Researcher: The target is a BON domain-containing protein from Xaviernesmea: MVYKERMFHEAPAKEQAANGVAALESRVADALAADHALDATGISVISHGNGVTLGGLAGSQKEIAQAEEIARRVEGVDEVVNQIALTQTGTH

The starting antibody Fv, numbered sequentially along each chain, is: VH: EVQLVESGGGLVQPGGSLRLSCVASGFTFSEHDMNWVRQAPGKGLEWLSYIGYIAGFDYYADSVKGRFTISRDNAKNSMYLQMNSLRAEDTAVYYCVRENFIQTPRYVKNPFDSWGQGTLVTVSS VL: DIVMTQSPLSLPVTPGEPASISCRSSQSLQKASLILLDWYLQKPGQSPQLLIYLASKRFSGVPDRFSGSGSGTDFTLKISRVEAEDVGVYYCMQSKNLVTFGQGTRLEIK

A model of the two together, with the target as the first chain:
């Protein structure tokens, strides 16, 4: 399972901001964007150490759950806090 | 060696049903998202459906939504496409396609990197 | 829906000469830091095979005579010196919003 075999962030932490290594936040955003079935345009990603918080809006509960699983798949992510809300919750 | 082998194609009448199978080998099937893509005779490629490596995440093109159901059985290294209410325009070669989750220091991407040889479905009176 | 338009649809080429295939999308294929445009080759009687992903990255085992470029809505696949084994239909594919293929470009040796 990719999650179980992911390298701990502490090994690459010295080089996380080094030449050629994208920030964890950017790599999670890319993973969400790369999923052709997930509409990630309303989803925000904020990193804090080796954890990420997902925020914003998605169109279904399935997409909210899928976004979390994609984020967990990214190397260096130890924790995901999912704060994504449904798009239609804010509709009058 | 990565291999994807589709089966279950054949001749079926309009309104009929057919179930396609794809058996995978040479990689850890349970770690890969999978897709179905079809190609009508003499035509281009059309994406149909996706199933995530974690069950419960399945998506469909509008042209097949409500008629086709994708599923997988990781214990059997297999993916399936249940096709109901078949129409003449569903006549095509159907391909099983693997996504490969690629992580580099600079980017993440899921290309369609392995395709099966396809199985022919003919929908005709 | 993102419409993908290829040109030319038919491309006869003399062996050893360069070839260029254009792909245009109805919307930008930029998303996050990615350009979600891939290229496939379907040789006669075979299933498609991946050539280029992320507009410009060559897949493993693909000869370096193949190169991809472009951003936004305009993309190009180039073959620096066409060989007989390059015959087939070339497809561009977007994966920004579901998946859509271009109509294909048939490359033939003349």
């Amino acid at each position: 399972m990719v999650y179980k075999e992911r390298m701990f962030h502490e090994a690459p932490a010295k080089e996380q901001a080094a030449n050629g290594v994208a920030a964890l936040e950017s790599r999670v955003a890319d993973a969400l964007a790369a999923d052709h079935a997930l509409d990630a345009t309303g989803i925000s990603v904020i990193s804090h150490g080796n954890g990420v918080t997902l925020g914003g809006l998605a169109g279904s509960q399935k997409e909210i759950a899928q976004a979390e699983e994609i984020a967990r798949r990214v190397e260096g992510v130890d924790e995901v806090v999912n704060q994504i809300a449904l798009t239609q919750t804010g509709t009058h | 060696e990565v291999q994807l082998v589709e089966s279950g194609g054949g001749l079926v009448q309009p309104g009929g049903s057919l179930r396609l199978s794809c058996v995978a080998s040479g990689f850890t099937f349970s770690e890969h998202d999978m897709n179905w893509v079809r190609q009508a005779p003499g035509k281009g490629l059309e994406w149909l459906s996706y199933i995530g490596y974690i069950a419960g995440f399945d998506y469909y093109a509008d042209s097949v939504k409500g008629r086709f159901t994708i599923s997988r059985d990781n214990a059997k290294n297999s993916m399936y496409l249940q096709m109901n209410s078949l129409r003449a325009e569903d006549t095509a070669v159907y391909y099983c396609v693997r996504e490969n989750f690629i992580q580099t220091p600079r980017y993440v991407k899921n290309p369609f990197d392995s395709w099966g040889q396809g199985t022919l479905v003919t929908v005709s009176s | 829906d993102i419409v993908m338009t290829q040109s030319p649809l038919s491309l006869p080429v003399t062996p050893g000469e360069p070839a260029s295939i254009s792909c245009r999308s109805s919307q930008s294929l930029q998303k996050a830091s990615l350009i979600l445009l891939d290229w496939y080759l379907q040789k006669p009687g075979q299933s498609p095979q991946l050539l280029i992903y992320l507009a410009s990255k060559r897949f493993s085992g693909v000869p370096d005579r193949f190169s991809g470029s472009g951003s936004g809505t305009d993309f190009t696949l180039k073959i620096s010196r066409v060989e007989a084994e390059d015959v087939g239909v070339y497809y561009c594919m977007q994966s920004k919003n579901l998946v859509t293929f271009g109509q294909g470009t048939r490359l033939e040796i003349k």

Modeller: Every structure and binding effect discussed here is predicted by computation, not measured.

Researcher: The first round is heavy-chain Y53F+I54T, in CDR-H2, where Tyr53 rests against the target's Arg73 and Ile54 against its Glu69. Does this make the antibody bind better?

Modeller: Yes, predicted binding goes up, and this becomes the incumbent. Phe53 touches target Glu69 and Arg73, while Thr54 and heavy-chain Tyr50 gain hydrogen bonds to target Gln66. A small hydroxyl side chain may suit that amide, though neither change is tested alone.

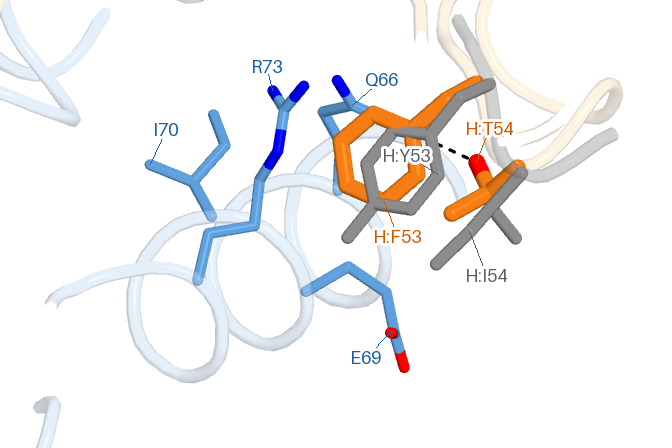
Heavy-chain Y53F+I54T, with old side chains gray, new ones orange, and target Gln66, Glu69, Ile70 and Arg73 blue. In every panel, a dashed line is a polar contact in that particular model; a bond that most other predictions lack is treated as absent in the text.

Researcher: Heavy-chain Y50E+F53S replaces that phenylalanine and Tyr50, which hydrogen-bonds to target Asp35 and Gln66 and touches His36 and Ala37. Is it worth pursuing for binding?

Modeller: No, it is predicted to bind far worse, and no reliable complex emerges. Two rings are lost, and glutamate would probably repel target Asp35.

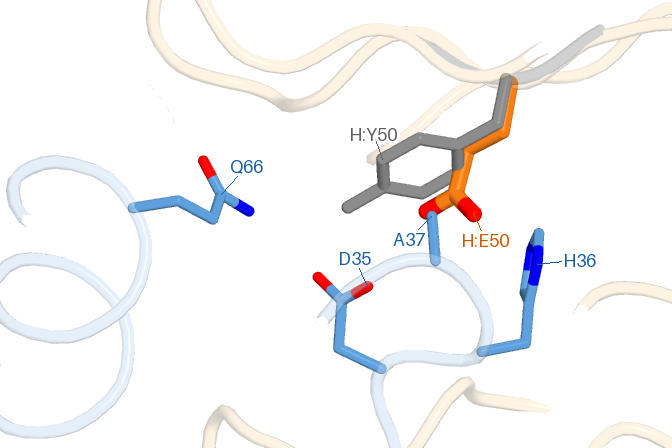
Heavy-chain Y50E, overlaid on the earlier pose beside target Asp35, His36, Ala37 and Gln66.

Researcher: Take heavy-chain K109Y + light-chain L98G. Lys109 in CDR-H3 grazes target Ala34; Leu98 in CDR-L3 touches target Ala37 and shares a backbone hydrogen bond with His36. Is this a stronger binder?

Modeller: Yes, stronger in the prediction, and both changes carry forward. Tyr109 settles against target Ala34, and Gly98 keeps the backbone bond. A ring may cover alanine's methyl group better than lysine does, but either change could be responsible.

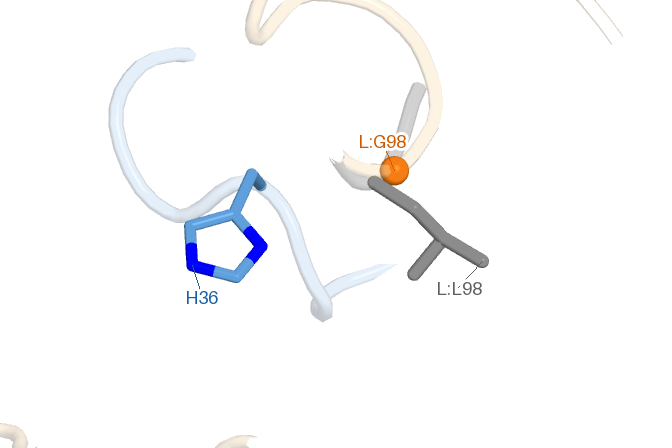
Light-chain L98G beside target His36.

Researcher: Heavy-chain Phe57 in CDR-H2 contacts target Ala37, Leu38, Lys62, Glu63 and Gln66, while Phe112 in CDR-H3 meets target His36. Does F57H+F112W improve binding?

Modeller: No, modelled binding is worse. Trp112 still meets target His36, but His57 retains only target Gln66. The smaller, more polar histidine probably covers that broad patch poorly.

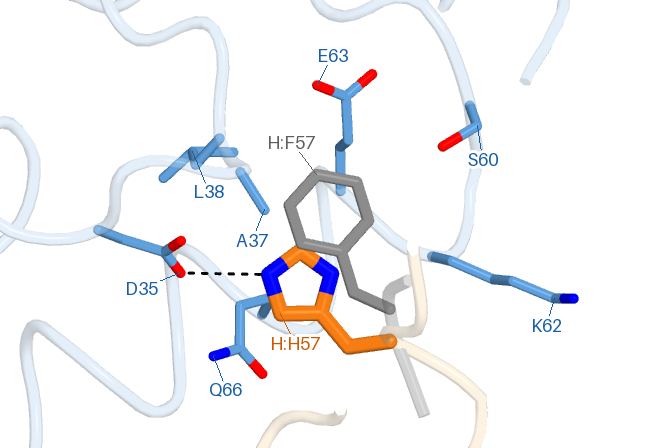
Heavy-chain F57H near target Ala37, Leu38, Lys62, Glu63 and Gln66.

Researcher: Heavy-chain Y50F+P105A removes the hydroxyl bonding to target Asp35 and Gln66, plus a CDR-H3 proline that touches target Val21 and pairs backbones with Ala22. Is it worth pursuing?

Modeller: No, computed binding is much worse, with no dependable pose. Phenylalanine cannot make tyrosine's hydrogen bonds, a plausible cause, though losing proline may also loosen CDR-H3.

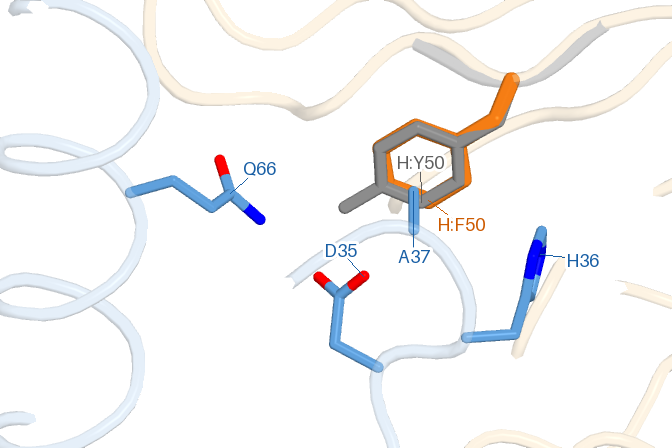
Heavy-chain Y50F, placed on the earlier pose near target Asp35, His36 and Gln66.

Researcher: Light-chain Leu34 in CDR-L1 lies against target Asp30 and Ala34, and light-chain Gly98 bonds to the backbone of target His36. Is L34P+G98T a stronger binder?

Modeller: No, it is predicted to be far weaker, and its placement is uncertain. Proline and threonine both restrict the backbone more than the residues they replace, so either loop might be distorted.

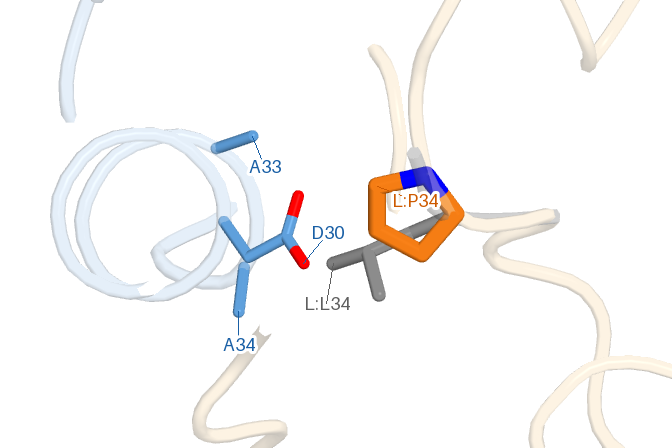
Light-chain L34P, superimposed on the earlier pose by target Asp30, Ala33 and Ala34.

Researcher: In heavy-chain G56D+N100D+Y107P, the old Gly56 only brushes target Lys62, Tyr107 skims target Asp30, and Asn100 has no lasting contact. Does binding improve?

Modeller: No, predicted binding falls sharply. The new residues add no contacts, while heavy-chain Pro105 loses target Val21 and Ala22, and heavy-chain Tyr50 stops packing against target Asp35. Proline may reshape CDR-H3, and extra acids may suit this acidic site poorly.

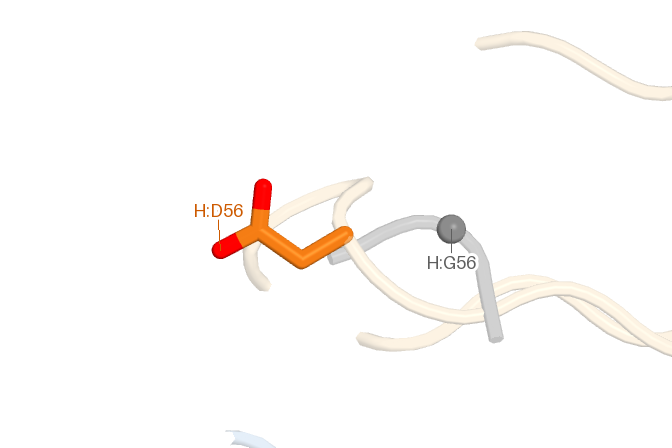
Heavy-chain G56D, with no target residue near enough to draw.

Researcher: Heavy-chain F57I+N100F alters the ring spanning target Ala37 and Gln66, along with the noncontacting Asn100 in CDR-H3. Is that worth pursuing?

Modeller: No, it is expected to bind much worse, and its contacts cannot be trusted. Branched isoleucine may fail to replace a flat ring, or Phe100 may crowd its own loop.

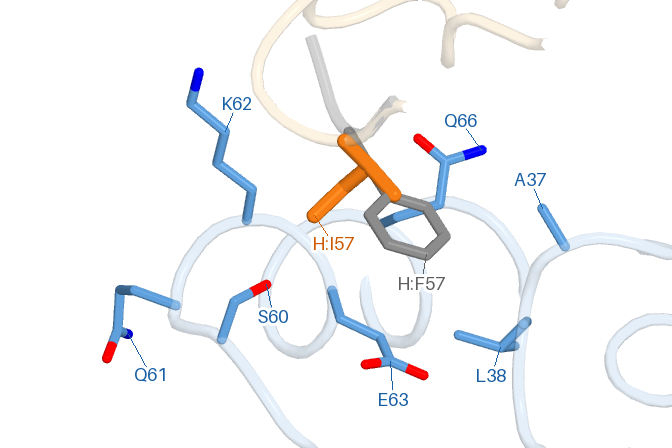
Heavy-chain F57I, overlaid on the earlier pose near target Ala37, Leu38, Lys62 and Gln66.

Researcher: Heavy-chain G52N+F57D replaces the same ring and a CDR-H2 glycine that just reaches target Gln66. Is this variant stronger?

Modeller: No, it is a far weaker binder in the model, without a settled pose. Aspartate likely sacrifices nonpolar packing while bringing negative charge near target Glu63; Asn52 might add crowding.

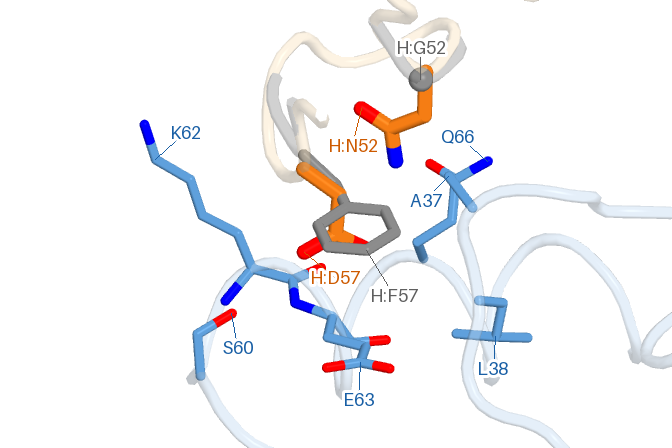
Heavy-chain G52N+F57D, set on the earlier pose by target Ala37, Lys62, Glu63 and Gln66.

Researcher: Consider heavy-chain T54Y+F57Y + light-chain L34V. Thr54 currently touches target Glu69, Phe57 covers the patch around target Leu38, and Leu34 meets target Asp30 and Ala34. Does binding go up?

Modeller: No, computed binding drops steeply, leaving no credible arrangement. Two enlarged side chains could overcrowd CDR-H2, and valine shortens the light chain's reach, but these effects cannot be separated.

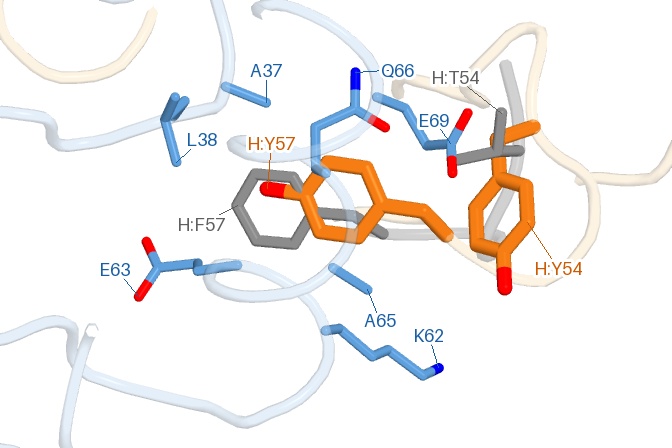
Heavy-chain T54Y+F57Y with target Leu38, Lys62, Gln66 and Glu69.

Researcher: Heavy-chain N100L + light-chain A32Y changes the noncontacting asparagine and a CDR-L1 alanine nestled against target Ala29 and Asp30. Is it worth pursuing?

Modeller: No, predicted binding is far worse, and the complex is unresolved. Tyrosine may be too large so close to the target helix, although Leu100 could also disturb CDR-H3.

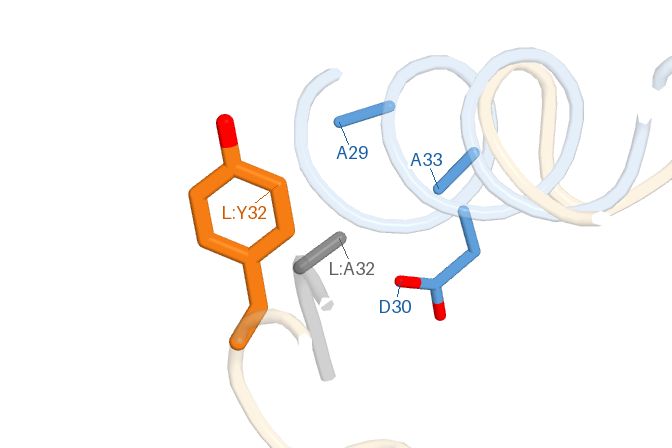
Light-chain A32Y, placed on the earlier pose beside target Ala29, Asp30 and Ala33.

Researcher: Heavy-chain Tyr50 bonds to target Asp35 and Gln66, and heavy-chain Phe53 now lies across target Gln66, Glu69, Ile70 and Arg73. Is Y50L+F53H a stronger binder?

Modeller: No, much weaker by prediction, with no trustworthy pose. Leucine cannot supply those hydrogen bonds, and histidine offers less nonpolar surface. Each Tyr50 replacement so far removes the phenol group, suggesting it matters, though each has a companion change.

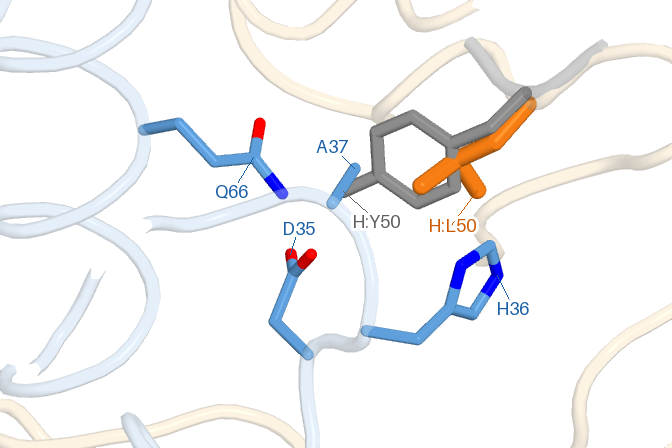
Heavy-chain Y50L, overlaid on the earlier pose with target Asp35, His36, Ala37 and Gln66.

Researcher: Heavy-chain N35A+G52R+F53W alters Asn35 in CDR-H1, which hydrogen-bonds to target His36, the glycine grazing target Gln66, and that same Phe53. Does it bind better?

Modeller: No, modelled binding is worse. Arg52 forms a salt bridge with target Asp35 and touches Gln66 and Ile70, but Ala35 loses the histidine and Trp53 keeps only target Glu69 and Arg73. Heavy-chain Tyr50 also loses its bond to target Gln66. The salt bridge apparently cannot repay those losses.

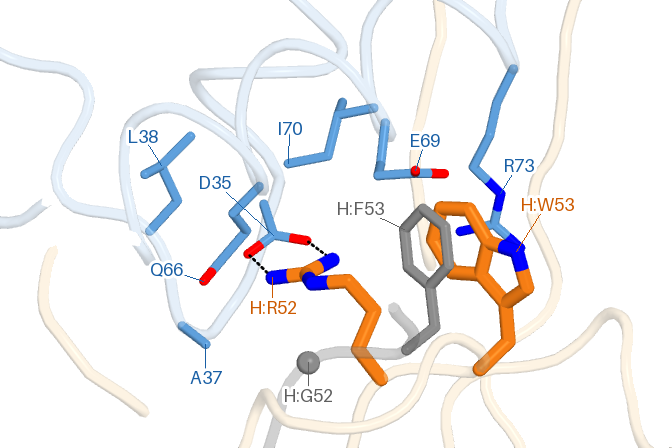
Heavy-chain G52R+F53W among target Asp35, Gln66, Glu69, Ile70 and Arg73.

Researcher: In heavy-chain E99R + light-chain L34I, the outgoing CDR-H3 glutamate hydrogen-bonds to target His36, and the leucine touches target Asp30 and Ala34. Is this worth pursuing?

Modeller: No, it is predicted to bind far worse. Yet Arg99 bonds to target His36 and the Ala34 backbone, and Ile34 keeps leucine's partners. The contacts do not explain the drop; reversing a charge within the interface may be costly.

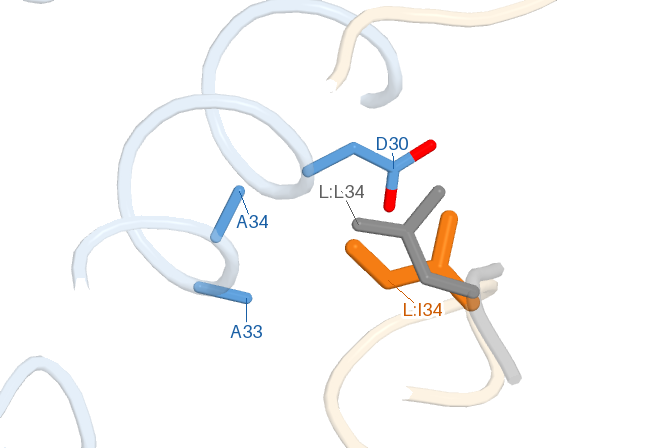
Light-chain L34I against target Asp30, Ala33 and Ala34.

Researcher: Heavy-chain F57Y+F101L adds a hydroxyl to the ring covering target Leu38 and its neighbours, and replaces a CDR-H3 phenylalanine resting on target Arg73. Is this a stronger binder?

Modeller: No, it is computed to be far weaker, and its position on the target is unclear. The patch may have no room for a hydroxyl, which would fit both variants carrying Tyr57, but leucine also lacks a flat face to lay against arginine.

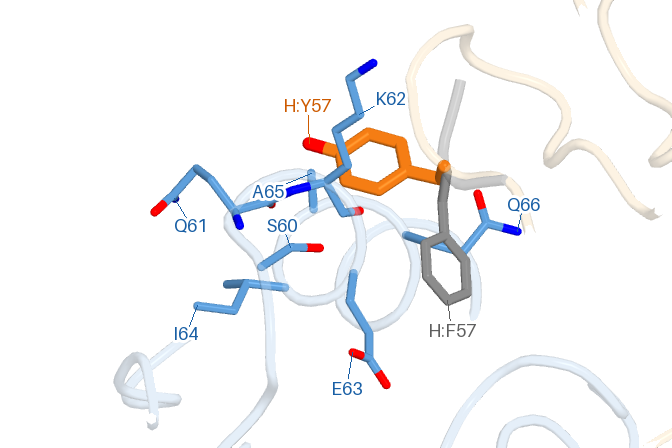
Heavy-chain F57Y, set on the earlier pose near target Lys62, Glu63 and Gln66.

Researcher: Next is heavy-chain P105F+V108P + light-chain L36I. In CDR-H3, Pro105 meets target Val21 and Ala22 and Val108 touches target Ala31; Leu36 in CDR-L1 skims target Ala33. Does it bind better?

Modeller: No, predicted binding is much worse, with no reliable picture of the new contacts. Removing one proline and adding another could change the shape of CDR-H3, though the light-chain change may contribute.

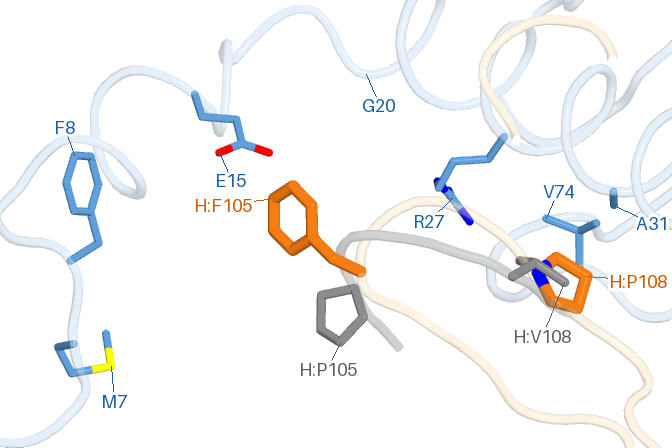
Heavy-chain P105F+V108P with target Gly20, Arg27, Ala31 and Val74.

Researcher: Take heavy-chain D33N+N100A+F112N. Asp33 in CDR-H1 bonds to target Gln66 and sits near target Asp35, Asn100 has no steady partner, and Phe112 touches target His36. Is this worth pursuing?

Modeller: Yes, it is predicted to bind better and becomes the incumbent. Asn33 keeps the bond to target Gln66, while Ala100 and Asn112 make no stable target contact, and light-chain Gly98 loses its backbone bond. Relief of repulsion between the aspartates is a likely reason, though no variant isolates it.

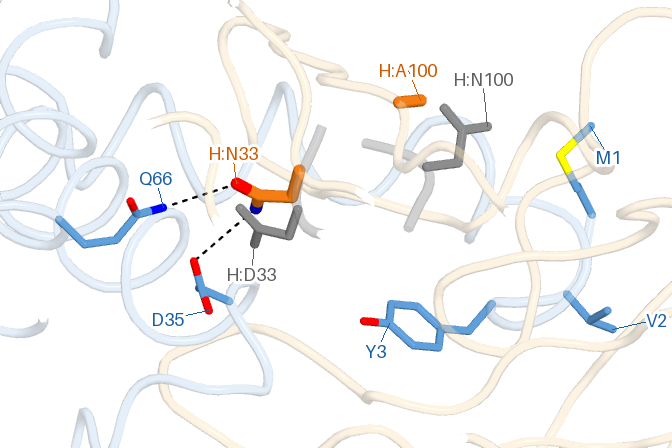
Heavy-chain D33N+N100A with target Asp35 and Gln66.

Researcher: Heavy-chain N33S+F53Y+T54I changes three residues around target Gln66. Asn33 and Thr54 hydrogen-bond to it, and Phe53 lies across it and target Glu69, Ile70 and Arg73. Is this a stronger binder?

Modeller: No, it is weaker in the prediction. Tyr53 gains hydrogen bonds to the backbone of target Glu69 and Ile70, but Ser33 only brushes target Asp35 and Gln66, and Ile54 keeps just target Glu69. Losing the bonds to Gln66 probably outweighs the new ones.

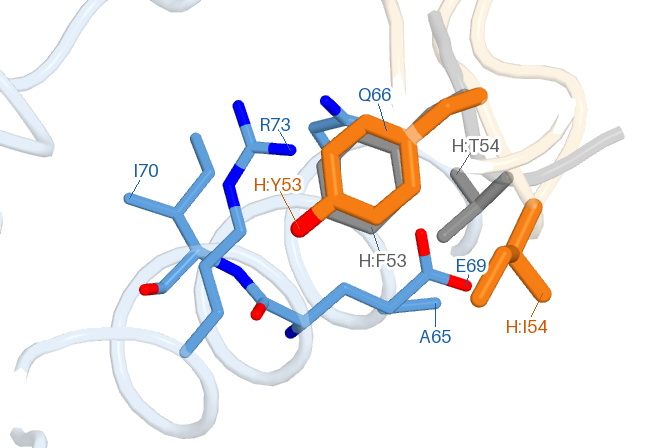
Heavy-chain F53Y+T54I beside target Ala65, Gln66, Glu69, Ile70 and Arg73.

Researcher: Which design is best overall?

Modeller: The incumbent, carrying heavy-chain D33N+Y53F+I54T+N100A+K109Y+F112N and light-chain L98G. It is predicted to bind far better than the starting antibody, with a confidently modelled interface. Its sequence is: VH: EVQLVESGGGLVQPGGSLRLSCVASGFTFSEHNMNWVRQAPGKGLEWLSYIGFTAGFDYYADSVKGRFTISRDNAKNSMYLQMNSLRAEDTAVYYCVREAFIQTPRYVYNPNDSWGQGTLVTVSS VL: DIVMTQSPLSLPVTPGEPASISCRSSQSLQKASLILLDWYLQKPGQSPQLLIYLASKRFSGVPDRFSGSGSGTDFTLKISRVEAEDVGVYYCMQSKNGVTFGQGTRLEIK

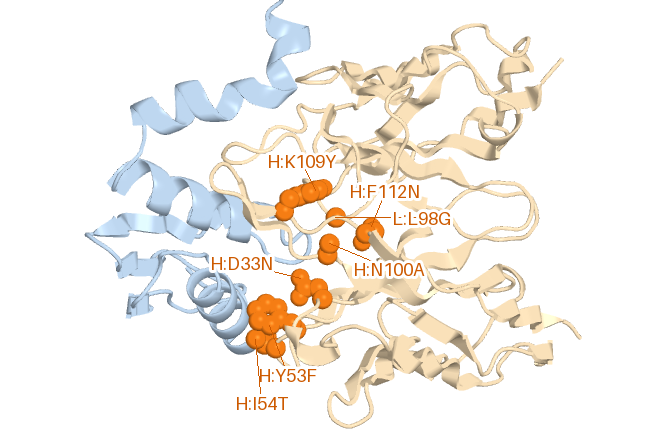
The whole final complex, with the target pale blue, the antibody pale orange, and side chains that differ from the start as orange spheres.

Researcher: What does this target want from a binder?

Modeller: The predictions favor neutral hydrogen-bonding side chains around target Gln66, supplied by heavy-chain Asn33, Tyr50 and Thr54, with Tyr50 also reaching target Asp35. They favor plain phenyl rings at heavy-chain 53, over target Ile70 and Arg73, and at heavy-chain 57, over target Ala37 and Leu38. Target His36 takes hydrogen bonds from heavy-chain Asn35 and Glu99, while heavy-chain Tyr109 and light-chain Leu34 give target Ala34 nonpolar cover.

They disfavor acids close to target Asp35, any tested replacement of heavy-chain Tyr50 or Phe57, bulk at heavy-chain 54 or light-chain 32, arginine at heavy-chain 99, and new prolines in the contacting loops. Because every round combines changes, each of these preferences is an inference.